# Antibody Fv variants against the RNA-binding protein SAMN04488025_12223

The target is SAMN04488025_12223, an RNA-binding protein from Bacillota.

Target sequence: MSYEKVKEAKSLLIGTKQTKKAIEQGKVQEVVVAQDADQHVISPVISMCRNRGIAVTYVDSMKELGKACGIEVGAATAAILKE

Starting Fv: VH: QVQLVQSGAEVKKPGSSVKVSCKASGYTSLYFWISWVRQAPGQGLEYLGIIRIWSGLTNYNEKFKGRVTITADKSTSTAYMELSSLRSEDTAVYYCARAKQEIDGVSKSIYVWGQGTMVTVSS VL: DVVMTQSPLSLPVTLGQPASISCRSSQSLLDSFDFTYLYWFQQRPGQSPRRLIYKVSNRDSGVPDRFSGSGSGTDFTLKISRVEAEDVGVYYCMQNLKNPYTFGQGTKLEIK

Backbone model:
């Protein structure tokens, strides 16, 4: 389950700016992206992941992704960091 | 709007155990974390550990390894802290505190505290 | 464990005057993403702690703007620009970069 990986993750990074930085640093295992997010927000993250062979998982809701991450707002992306 | 309500004060004998409850009310409690922190009379704050209510995933202060057990019941949004083999120096106010995932970071930040539970250990 | 050292431990202040509390960590609180995990809590007499500042300098909602935080690396400061009677209490710094989370010893602010 896509949301379950986020709910069980020990180390998360929330937000597209921080996610891009972590991708550039080679610290990202997988990224979860909400499909109802603005494409201008998520497309650069998806592109960076694909160029580097990082798995991208899609979920349907920013609201539910934010909840699964343990935050009080919606999330467009959640990066699961390498251990 | 989020409230943490702890169980009442306890008086215990040395060598016994105490279990303190912390019920989270309000919205979205299951996916957040509950941290436990104690404060001996006239002393500072000491971290015991943290649990995510949803998964039961815990992390402990190694100082209390083997004596502290943190559990949760997600059906009631309640976390529990049990401290065993009590000694007089365990006399303290025990706080639960809600923590959330950092948006600008990877840690879990403590931000809302319960009312505290006084535990007195005396012979 | 990361040791958090506050100074002073006792801080008598005249109403309306500024106050400054220092916190030093035994190792850098900066992570590889350039985030710094330093927090300030206020505990008024007889009350539970209340978070004032998160991530060095960010005030929580409802915290008066007379409170400010600053610092980097291992050296951090909480300032109160003009002390009010309601500011009486104990102030703690805390780090959560490393397990276990650790607090400073506390600084007791009193009106003299």
């Amino acid at each position: 389950m896509s949301y379950e990986k986020v709910k069980e993750a020990k180390s998360l990074l929330i937000g597209t700016k921080q996610t891009k930085k972590a991708i550039e640093q080679g610290k990202v295992q997988e990224v979860v992206v909400a499909q109802d997010a603005d494409q201008h927000v998520i497309s650069p993250v998806i592109s960076m992941c694909r160029n580097r062979g990082i798995a991208v998982t899609y979920v349907d809701s920013m609201k539910e992704l934010g909840k699964a991450c343990g935050i009080e707002v919606g999330a467009a992306t959640a990066a699961i960091l390498k251990e | 709007q989020v409230q943490l309500v702890q169980s009442g004060a306890e008086v215990k004998k040395p060598g016994s155990s105490v279990k303190v409850s912390c019920k989270a009310s309000g919205y979205t409690s299951l996916y957040f974390w509950i941290s436990w922190v104690r404060q001996a009379p006239g002393q500072g704050l000491e971290y015991l550990g943290i649990i995510r209510i949803w998964s039961g995933l815990t992390n402990y202060n190694e100082k209390f390894k083997g004596r502290v057990t943190i559990t949760a019941d997600k059906s009631t949004s309640t976390a529990y802290m049990e401290l065993s083999s009590l000694r007089s120096e365990d006399t303290a106010v025990y706080y639960c505190a809600r923590a959330k995932q950092e948006i600008d970071g990877v840690s879990k930040s403590i931000y809302v505290w319960g009312q505290g539970t006084m535990v007195t250990v005396s012979s | 464990d990361v040791v958090m050292t506050q100074s002073p431990l006792s801080l008598p202040v005249t109403l309306g005057q500024p106050a400054s509390i220092s916190c030093r960590s035994s190792q850098s609180l900066l992570d590889s993403f350039d985030f710094t995990y330093l927090y300030w809590f206020q505990q008024r007499p007889g009350q539970s702690p209340r978070r004032l500042i998160y991530k060095v300098s960010n005030r929580d909602s409802g915290v008066p703007d007379r409170f400010s935080g600053s610092g980097s690396g291992t050296d951090f400061t909480l300032k109160i620009s003009r002390v009010e009677a309601e500011d009486v209490g104990v102030y703690y710094c805390m780090q959560n970069l490393k397990n276990p989370y650790t607090f400073g010893q506390g600084t007791k602010l009193e009106i003299k």

The target site combines lysine-rich helices (K7, K21, K67), hydrophobic strand residues (L12, L13, L81) and loops, including G70–V73. Numbering is sequential along each chain and follows no antibody scheme. All structures and binding effects here come from computational prediction, not laboratory measurement.

Each mutant is made from the parent, the best design so far, beginning with the starting Fv.

## Heavy-chain I53→R and I103→A, light-chain S32→G

The binder bearing these mutations is predicted to engage the target far less tightly than the parent. In the parent, light-chain S32 hydrogen-bonds to target K27, heavy-chain I103 grazes target I14, I71 and V73, and heavy-chain I53 makes no lasting contact. The mutant cannot be placed reliably, and no single mutation can be blamed.

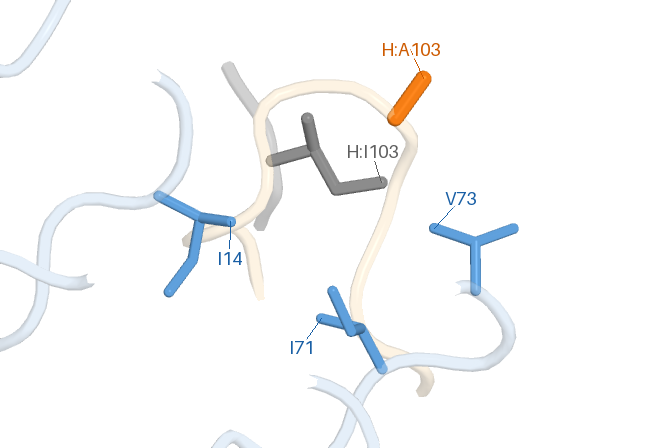
Heavy-chain I103→A is overlaid on the parent's pose, with the old side chain gray, the new one orange and target I14, I71 and V73 blue. Here and below, any dashes link polar atoms that lie close in one sampled model; some don't hold up in repeat predictions, and the text doesn't count them.

## Heavy-chain T28→N and L57→Y, light-chain L97→R

With these mutations introduced, predicted affinity rises. Heavy-chain T28 has no stable partner, whereas N28 lies against target K67 and G70 and hydrogen-bonds to the I71 backbone, a natural role for an amide. Heavy-chain Y57 rests on target K10 as leucine does, and light-chain position 97 makes no lasting contact either way.

Elsewhere, heavy-chain R98 and K108 gain hydrogen bonds to the target backbone and heavy-chain V106 reaches target L81, while heavy-chain Q101 loses its backbone bond to target G70. Individual contributions are unresolved, and all three mutations pass into the new parent.

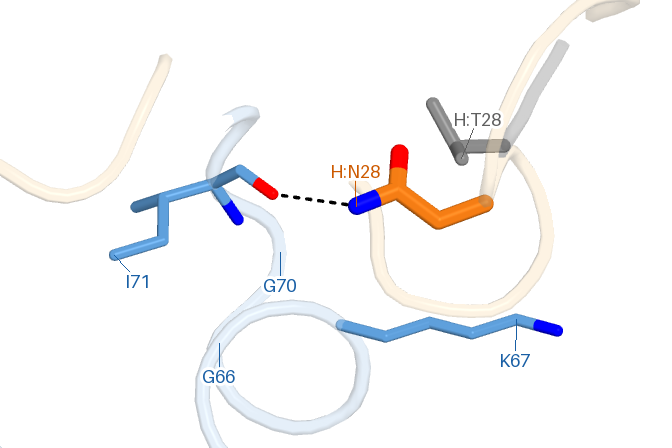
Heavy-chain T28→N is shown with target G66, K67, G70 and I71.

## Heavy-chain Q101→T

Carrying Q101→T, the binder is expected to attach far less firmly. The parent's glutamine hydrogen-bonds to the backbone of target L12 and nestles against I14 and I71. Threonine is polar too, but may be too short for that reach. The mutant's binding mode is uncertain.

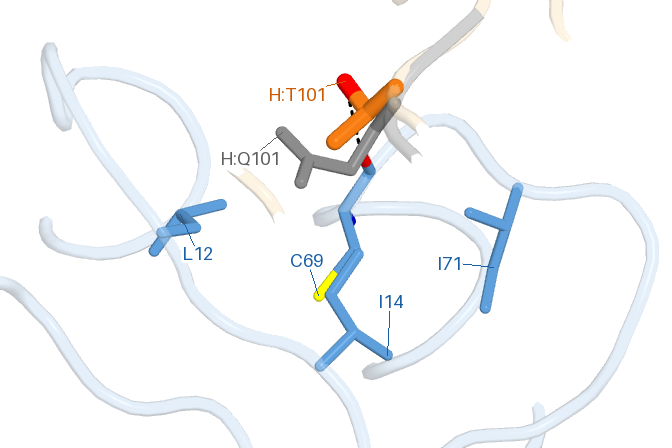
Heavy-chain Q101→T is shown with target L12, I14 and I71.

## Light-chain F33→D

F33→D greatly weakens predicted binding. The phenylalanine sits against target L13, A22 and K27, and its backbone hydrogen-bonds to target Q18. No dependable complex emerges with aspartate, probably because a small, charged group is a poor cover for this largely nonpolar patch.

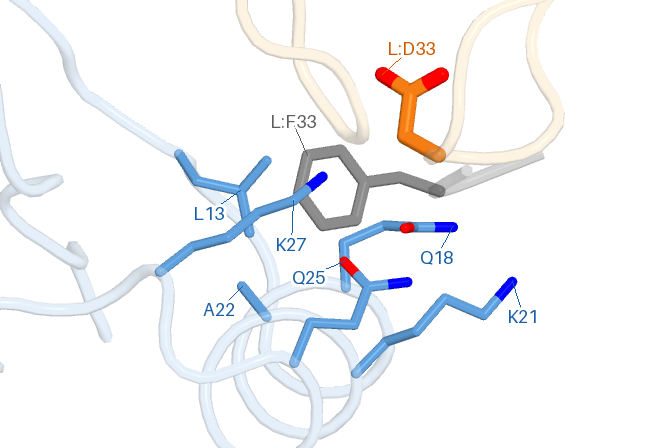
Light-chain F33→D appears beside target L13, Q18, A22 and K27.

## Heavy-chain Y31→E

The Y31→E binder is modelled to engage the target much less tightly than the parent. Tyrosine hydrogen-bonds to target K7 and lies against K7, K67 and A68. Glutamate could complement those lysines, yet gives no settled placement, suggesting that the ring's surface matters more than opposite charge.

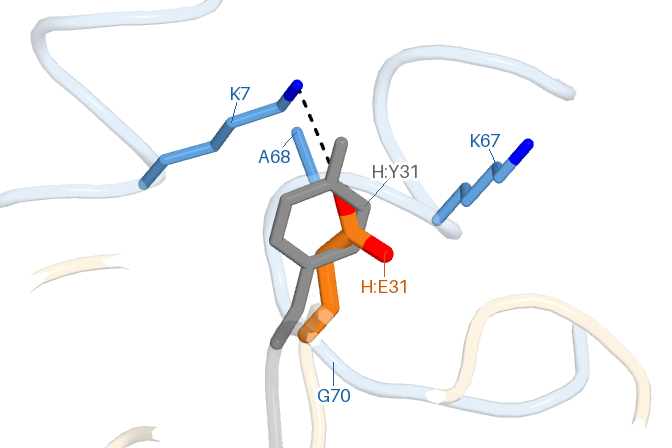
Heavy-chain Y31→E is drawn with target K7, K67 and A68.

## Heavy-chain Y31→D and R52→N, light-chain D34→S

With these mutations introduced, computed affinity falls sharply. They remove the Y31 ring, the arginine that hydrogen-bonds to the backbone of target K7 and A68, and the aspartate that forms a salt bridge with target K21. Any of these losses could contribute, and the mutant's geometry is unresolved.

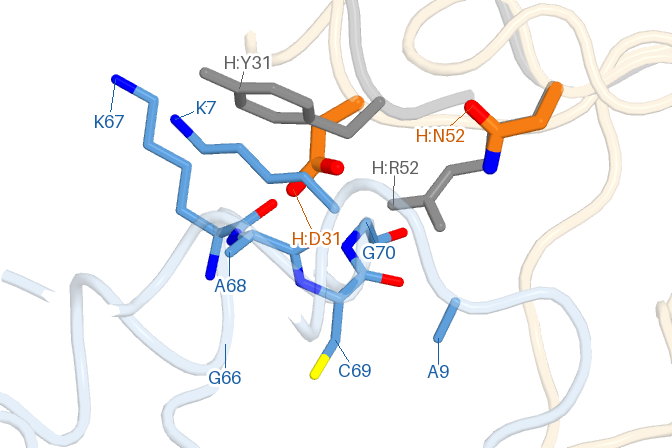
Heavy-chain Y31→D and R52→N are overlaid on the parent's pose near target K7, K67 and A68.

## Heavy-chain S55→G

Carrying S55→G, the binder is predicted to hold on far less firmly. The parent's serine simply touches target E8, which hardly explains so large a loss. Glycine may loosen CDR-H2, the loop that also presents heavy-chain R52, but there is no trustworthy mutant complex to check.

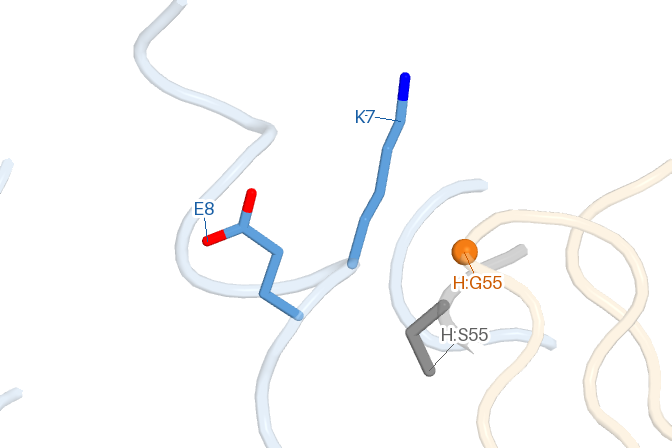
Heavy-chain S55→G appears with target K7 and E8.

## Heavy-chain R52→T

R52→T severely weakens modelled binding. Arginine lies along target K7 and donates hydrogen bonds to the K7 and A68 backbone. Threonine probably cannot reach those carbonyls, and the Fv finds no clear orientation.

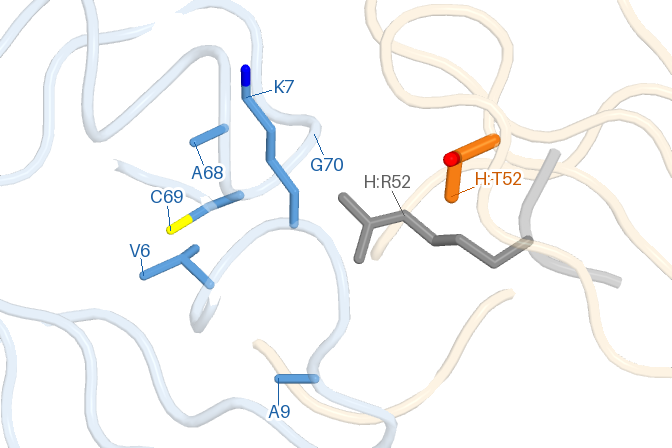
Heavy-chain R52→T is shown with target V6, K7, A9 and A68.

## Heavy-chain I103→W

The binder bearing I103→W is expected to engage far less tightly than the parent. Isoleucine makes a hydrophobic contact with target I71. Tryptophan is also hydrophobic but may be too bulky here, although its placement is too uncertain to show a clash.

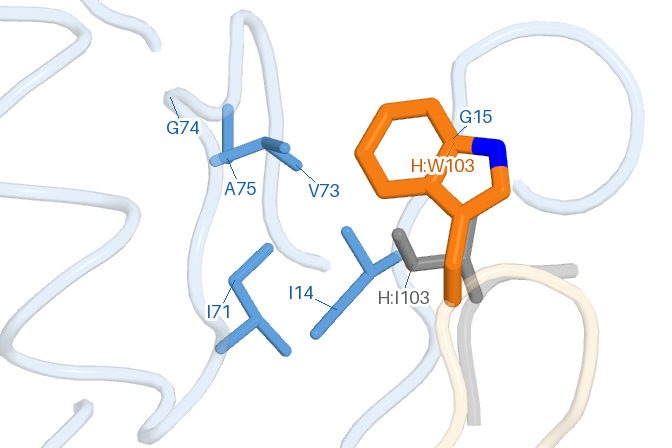
Heavy-chain I103→W is drawn with target I14, I71 and V73.

## Heavy-chain R52→I and K100→R, light-chain F33→I

With these mutations in place, predicted affinity drops steeply. Isoleucine's side chain cannot replace the hydrogen bonds of heavy-chain R52, and offers target L13 and A22 less surface than light-chain F33. Heavy-chain K100→R preserves the charge that pairs with target E72 but alters its shape. No reliable complex results, and the effects cannot be separated.

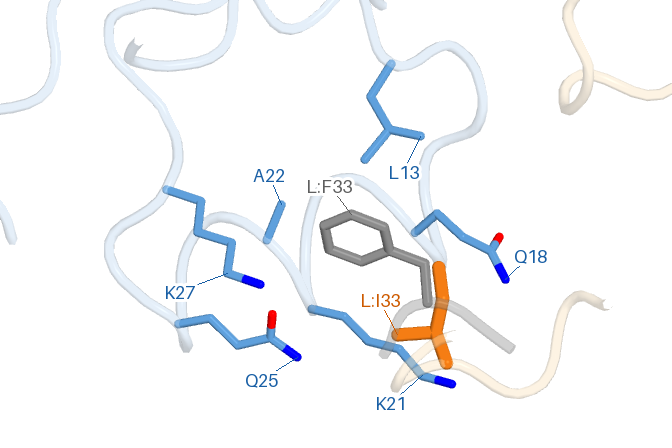
Light-chain F33→I is overlaid on the parent's pose beside target L13, A22 and K27.

## Heavy-chain G105→Y

Carrying G105→Y, the binder is predicted to attach less firmly. Both residues only brush target L12 and L13, and light-chain F35 gains contact with target L13, so the contacts do not explain the decline. CDR-H3 may prefer glycine's backbone freedom.

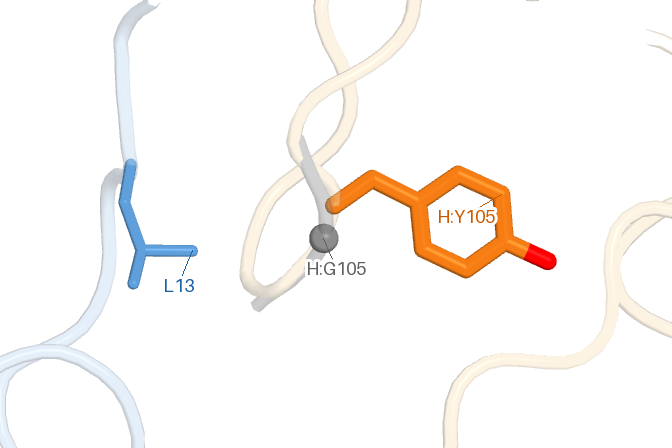
Heavy-chain G105→Y appears beside target L13.

## Heavy-chain S55→R

S55→R greatly weakens computed binding. Serine touches target E8, with which arginine could in principle pair, but the mutant has no well-defined binding mode. Since glycine also fares badly, this position may need a small side chain that still restrains the loop.

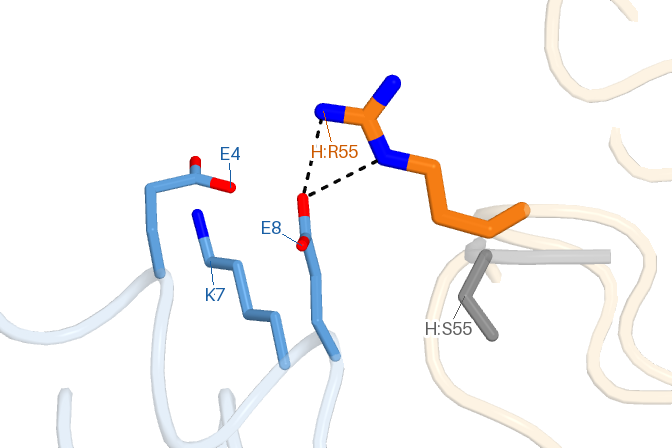
Heavy-chain S55→R is shown with target E4, K7 and E8.

## Heavy-chain N28→Y, Y31→W and Y57→E

This triple mutant is predicted to engage the target far less tightly than the parent. It gives up the N28 amide near the target I71 backbone, the Y31 hydroxyl by target K7, and the Y57 ring against target K10. Larger aromatics might also crowd target K67, but the complex is poorly defined and the cause remains open.

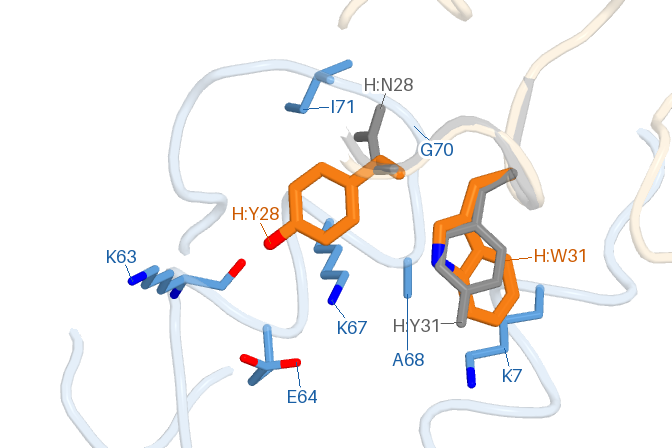
Heavy-chain Y31→W and N28→Y are overlaid on the parent's pose near target K7, K67 and I71.

## Heavy-chain R52→K

With R52→K introduced, predicted affinity holds roughly steady. Arginine hydrogen-bonds to the target backbone at K7 and A68, while lysine does so at V6, K7 and A9. Heavy-chain R98 loses its bond to target G70. Set against threonine, this suggests that a long, positive donor is what counts. The parent keeps arginine.

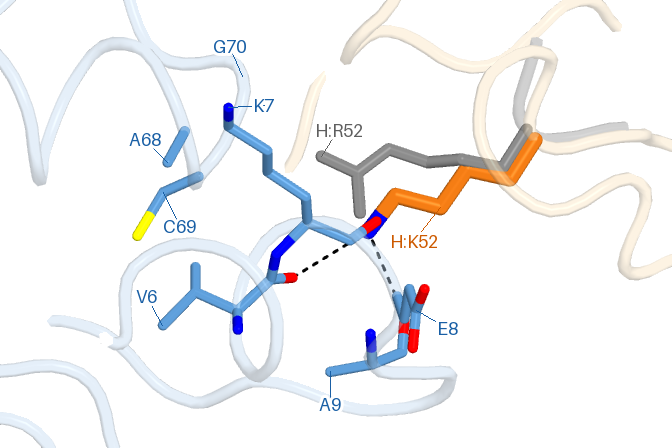
Heavy-chain R52→K is drawn with target V6, K7, A9 and A68.

## Heavy-chain Y111→D

Carrying Y111→D, the binder is expected to attach more firmly. Y111 hydrogen-bonds to target E72 in the starting Fv but has no persistent target contact in the parent, and aspartate has none either.

The benefit therefore looks indirect. Heavy-chain F32 settles against target G70, I71 and E72, as it does in the starting Fv. Meanwhile, heavy-chain R98 and K108 lose their hydrogen bonds to the target backbone, and heavy-chain V106 leaves target L13. This mutant becomes the parent.

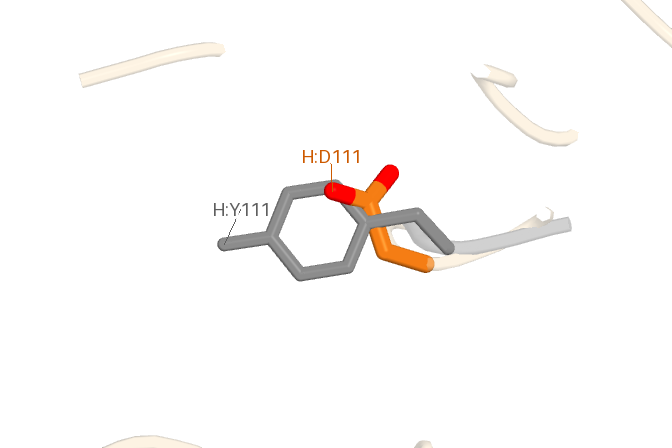
Heavy-chain Y111→D is shown with no target residue close enough to draw.

## Heavy-chain D104→R

D104→R improves predicted binding. Both residues make a backbone-to-backbone hydrogen bond with target I14 and lean on Q18, so the local contacts do not explain the gain. Elsewhere, heavy-chain Y27 meets target E72 and heavy-chain N28 bonds to the target K67 backbone, while light-chain F33 loses its backbone bond to target Q18. The charge reversal may shift how the Fv sits. It is carried forward.

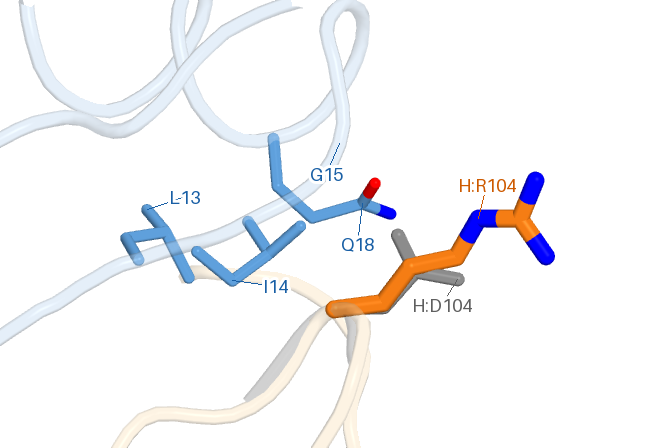
Heavy-chain D104→R appears with target L13, I14, G15 and Q18.

## Heavy-chain Y57→H

The binder bearing Y57→H is modelled to engage about as tightly as the parent. Either ring rests against target E8 and K10. Histidine adds a hydrogen bond to the E8 backbone while heavy-chain W54 loses its own bond to E8, plausibly an even trade. Tyrosine stays.

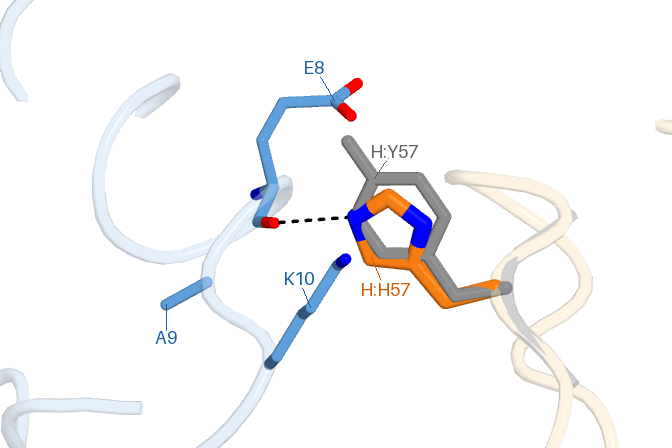
Heavy-chain Y57→H is shown with target E8, A9 and K10.

## Heavy-chain N28→E, Y57→H and E102→L

With these mutations introduced, predicted affinity falls sharply. Heavy-chain E28 trades asparagine's hydrogen bond to the target K67 backbone for a salt bridge with that lysine. H57 makes the same contacts as it does alone, and heavy-chain position 102 only skims target I14 either way. Heavy-chain Y27 and F32 both lose contact with target E72.

Because Y57→H alone is roughly neutral, the loss probably involves N28→E, E102→L or the combination. The parent is retained.

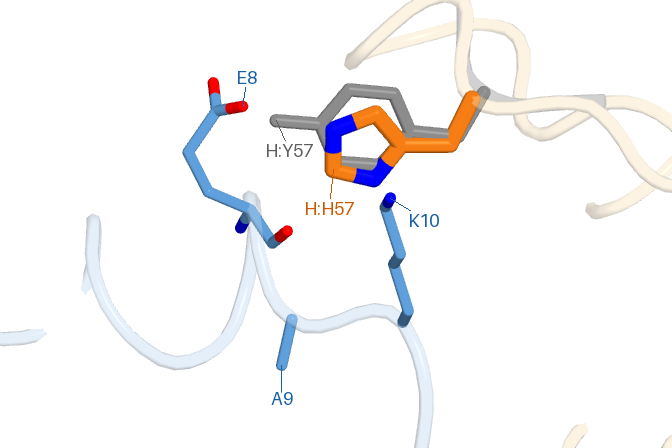
Heavy-chain Y57→H in the triple mutant is drawn with target E8, A9 and K10.

## The resulting design

The best design carries heavy-chain T28→N, L57→Y, D104→R and Y111→D with light-chain L97→R. It is predicted to bind far better than the starting Fv, with a confidently modelled interface.

Final Fv: VH: QVQLVQSGAEVKKPGSSVKVSCKASGYNSLYFWISWVRQAPGQGLEYLGIIRIWSGYTNYNEKFKGRVTITADKSTSTAYMELSSLRSEDTAVYYCARAKQEIRGVSKSIDVWGQGTMVTVSS VL: DVVMTQSPLSLPVTLGQPASISCRSSQSLLDSFDFTYLYWFQQRPGQSPRRLIYKVSNRDSGVPDRFSGSGSGTDFTLKISRVEAEDVGVYYCMQNRKNPYTFGQGTKLEIK

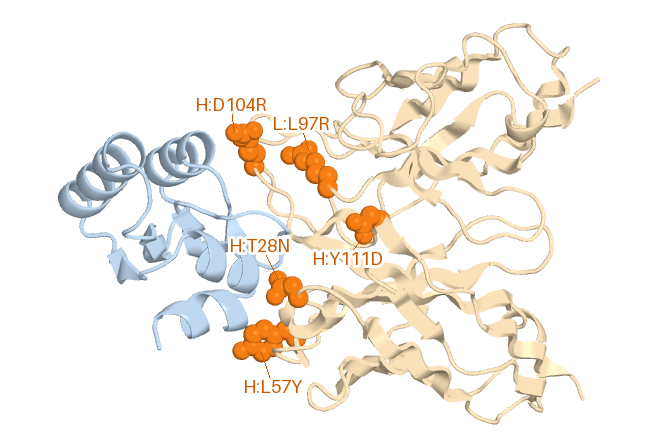
The whole complex shows the target in pale blue and the binder in pale orange, with side chains that differ from the start as orange spheres.

## What this target wants from a binder

Around target K7 and K67, the predictions favor tyrosine at heavy-chain 31 and a long, positive donor, arginine or lysine, at heavy-chain 52. Nearby, the favored heavy chain has N28 bonding to the target backbone, a small serine at 55, and tyrosine or histidine at 57.

At the target's G70–E72 loop, they favor aromatic cover from heavy-chain Y27 and F32, with heavy-chain R98 and K100 pairing with target E72. Heavy-chain Q101 reaches the target L12 backbone, and heavy-chain I103 fits against target I71. Light-chain F33 and heavy-chain V106 give target L13 nonpolar partners, while light-chain S32 and D34 meet target K27 and K21. Heavy-chain R104 and D111 appear to help indirectly.

The predictions disfavor replacing heavy-chain Y31 or light-chain F33 with acids, shortening heavy-chain 52 or 101 to threonine, placing large aromatics at heavy-chain 103 or 105, and using glycine or arginine at heavy-chain 55. An opposite charge nearby on the target is not, by itself, reason to replace a side chain that fits.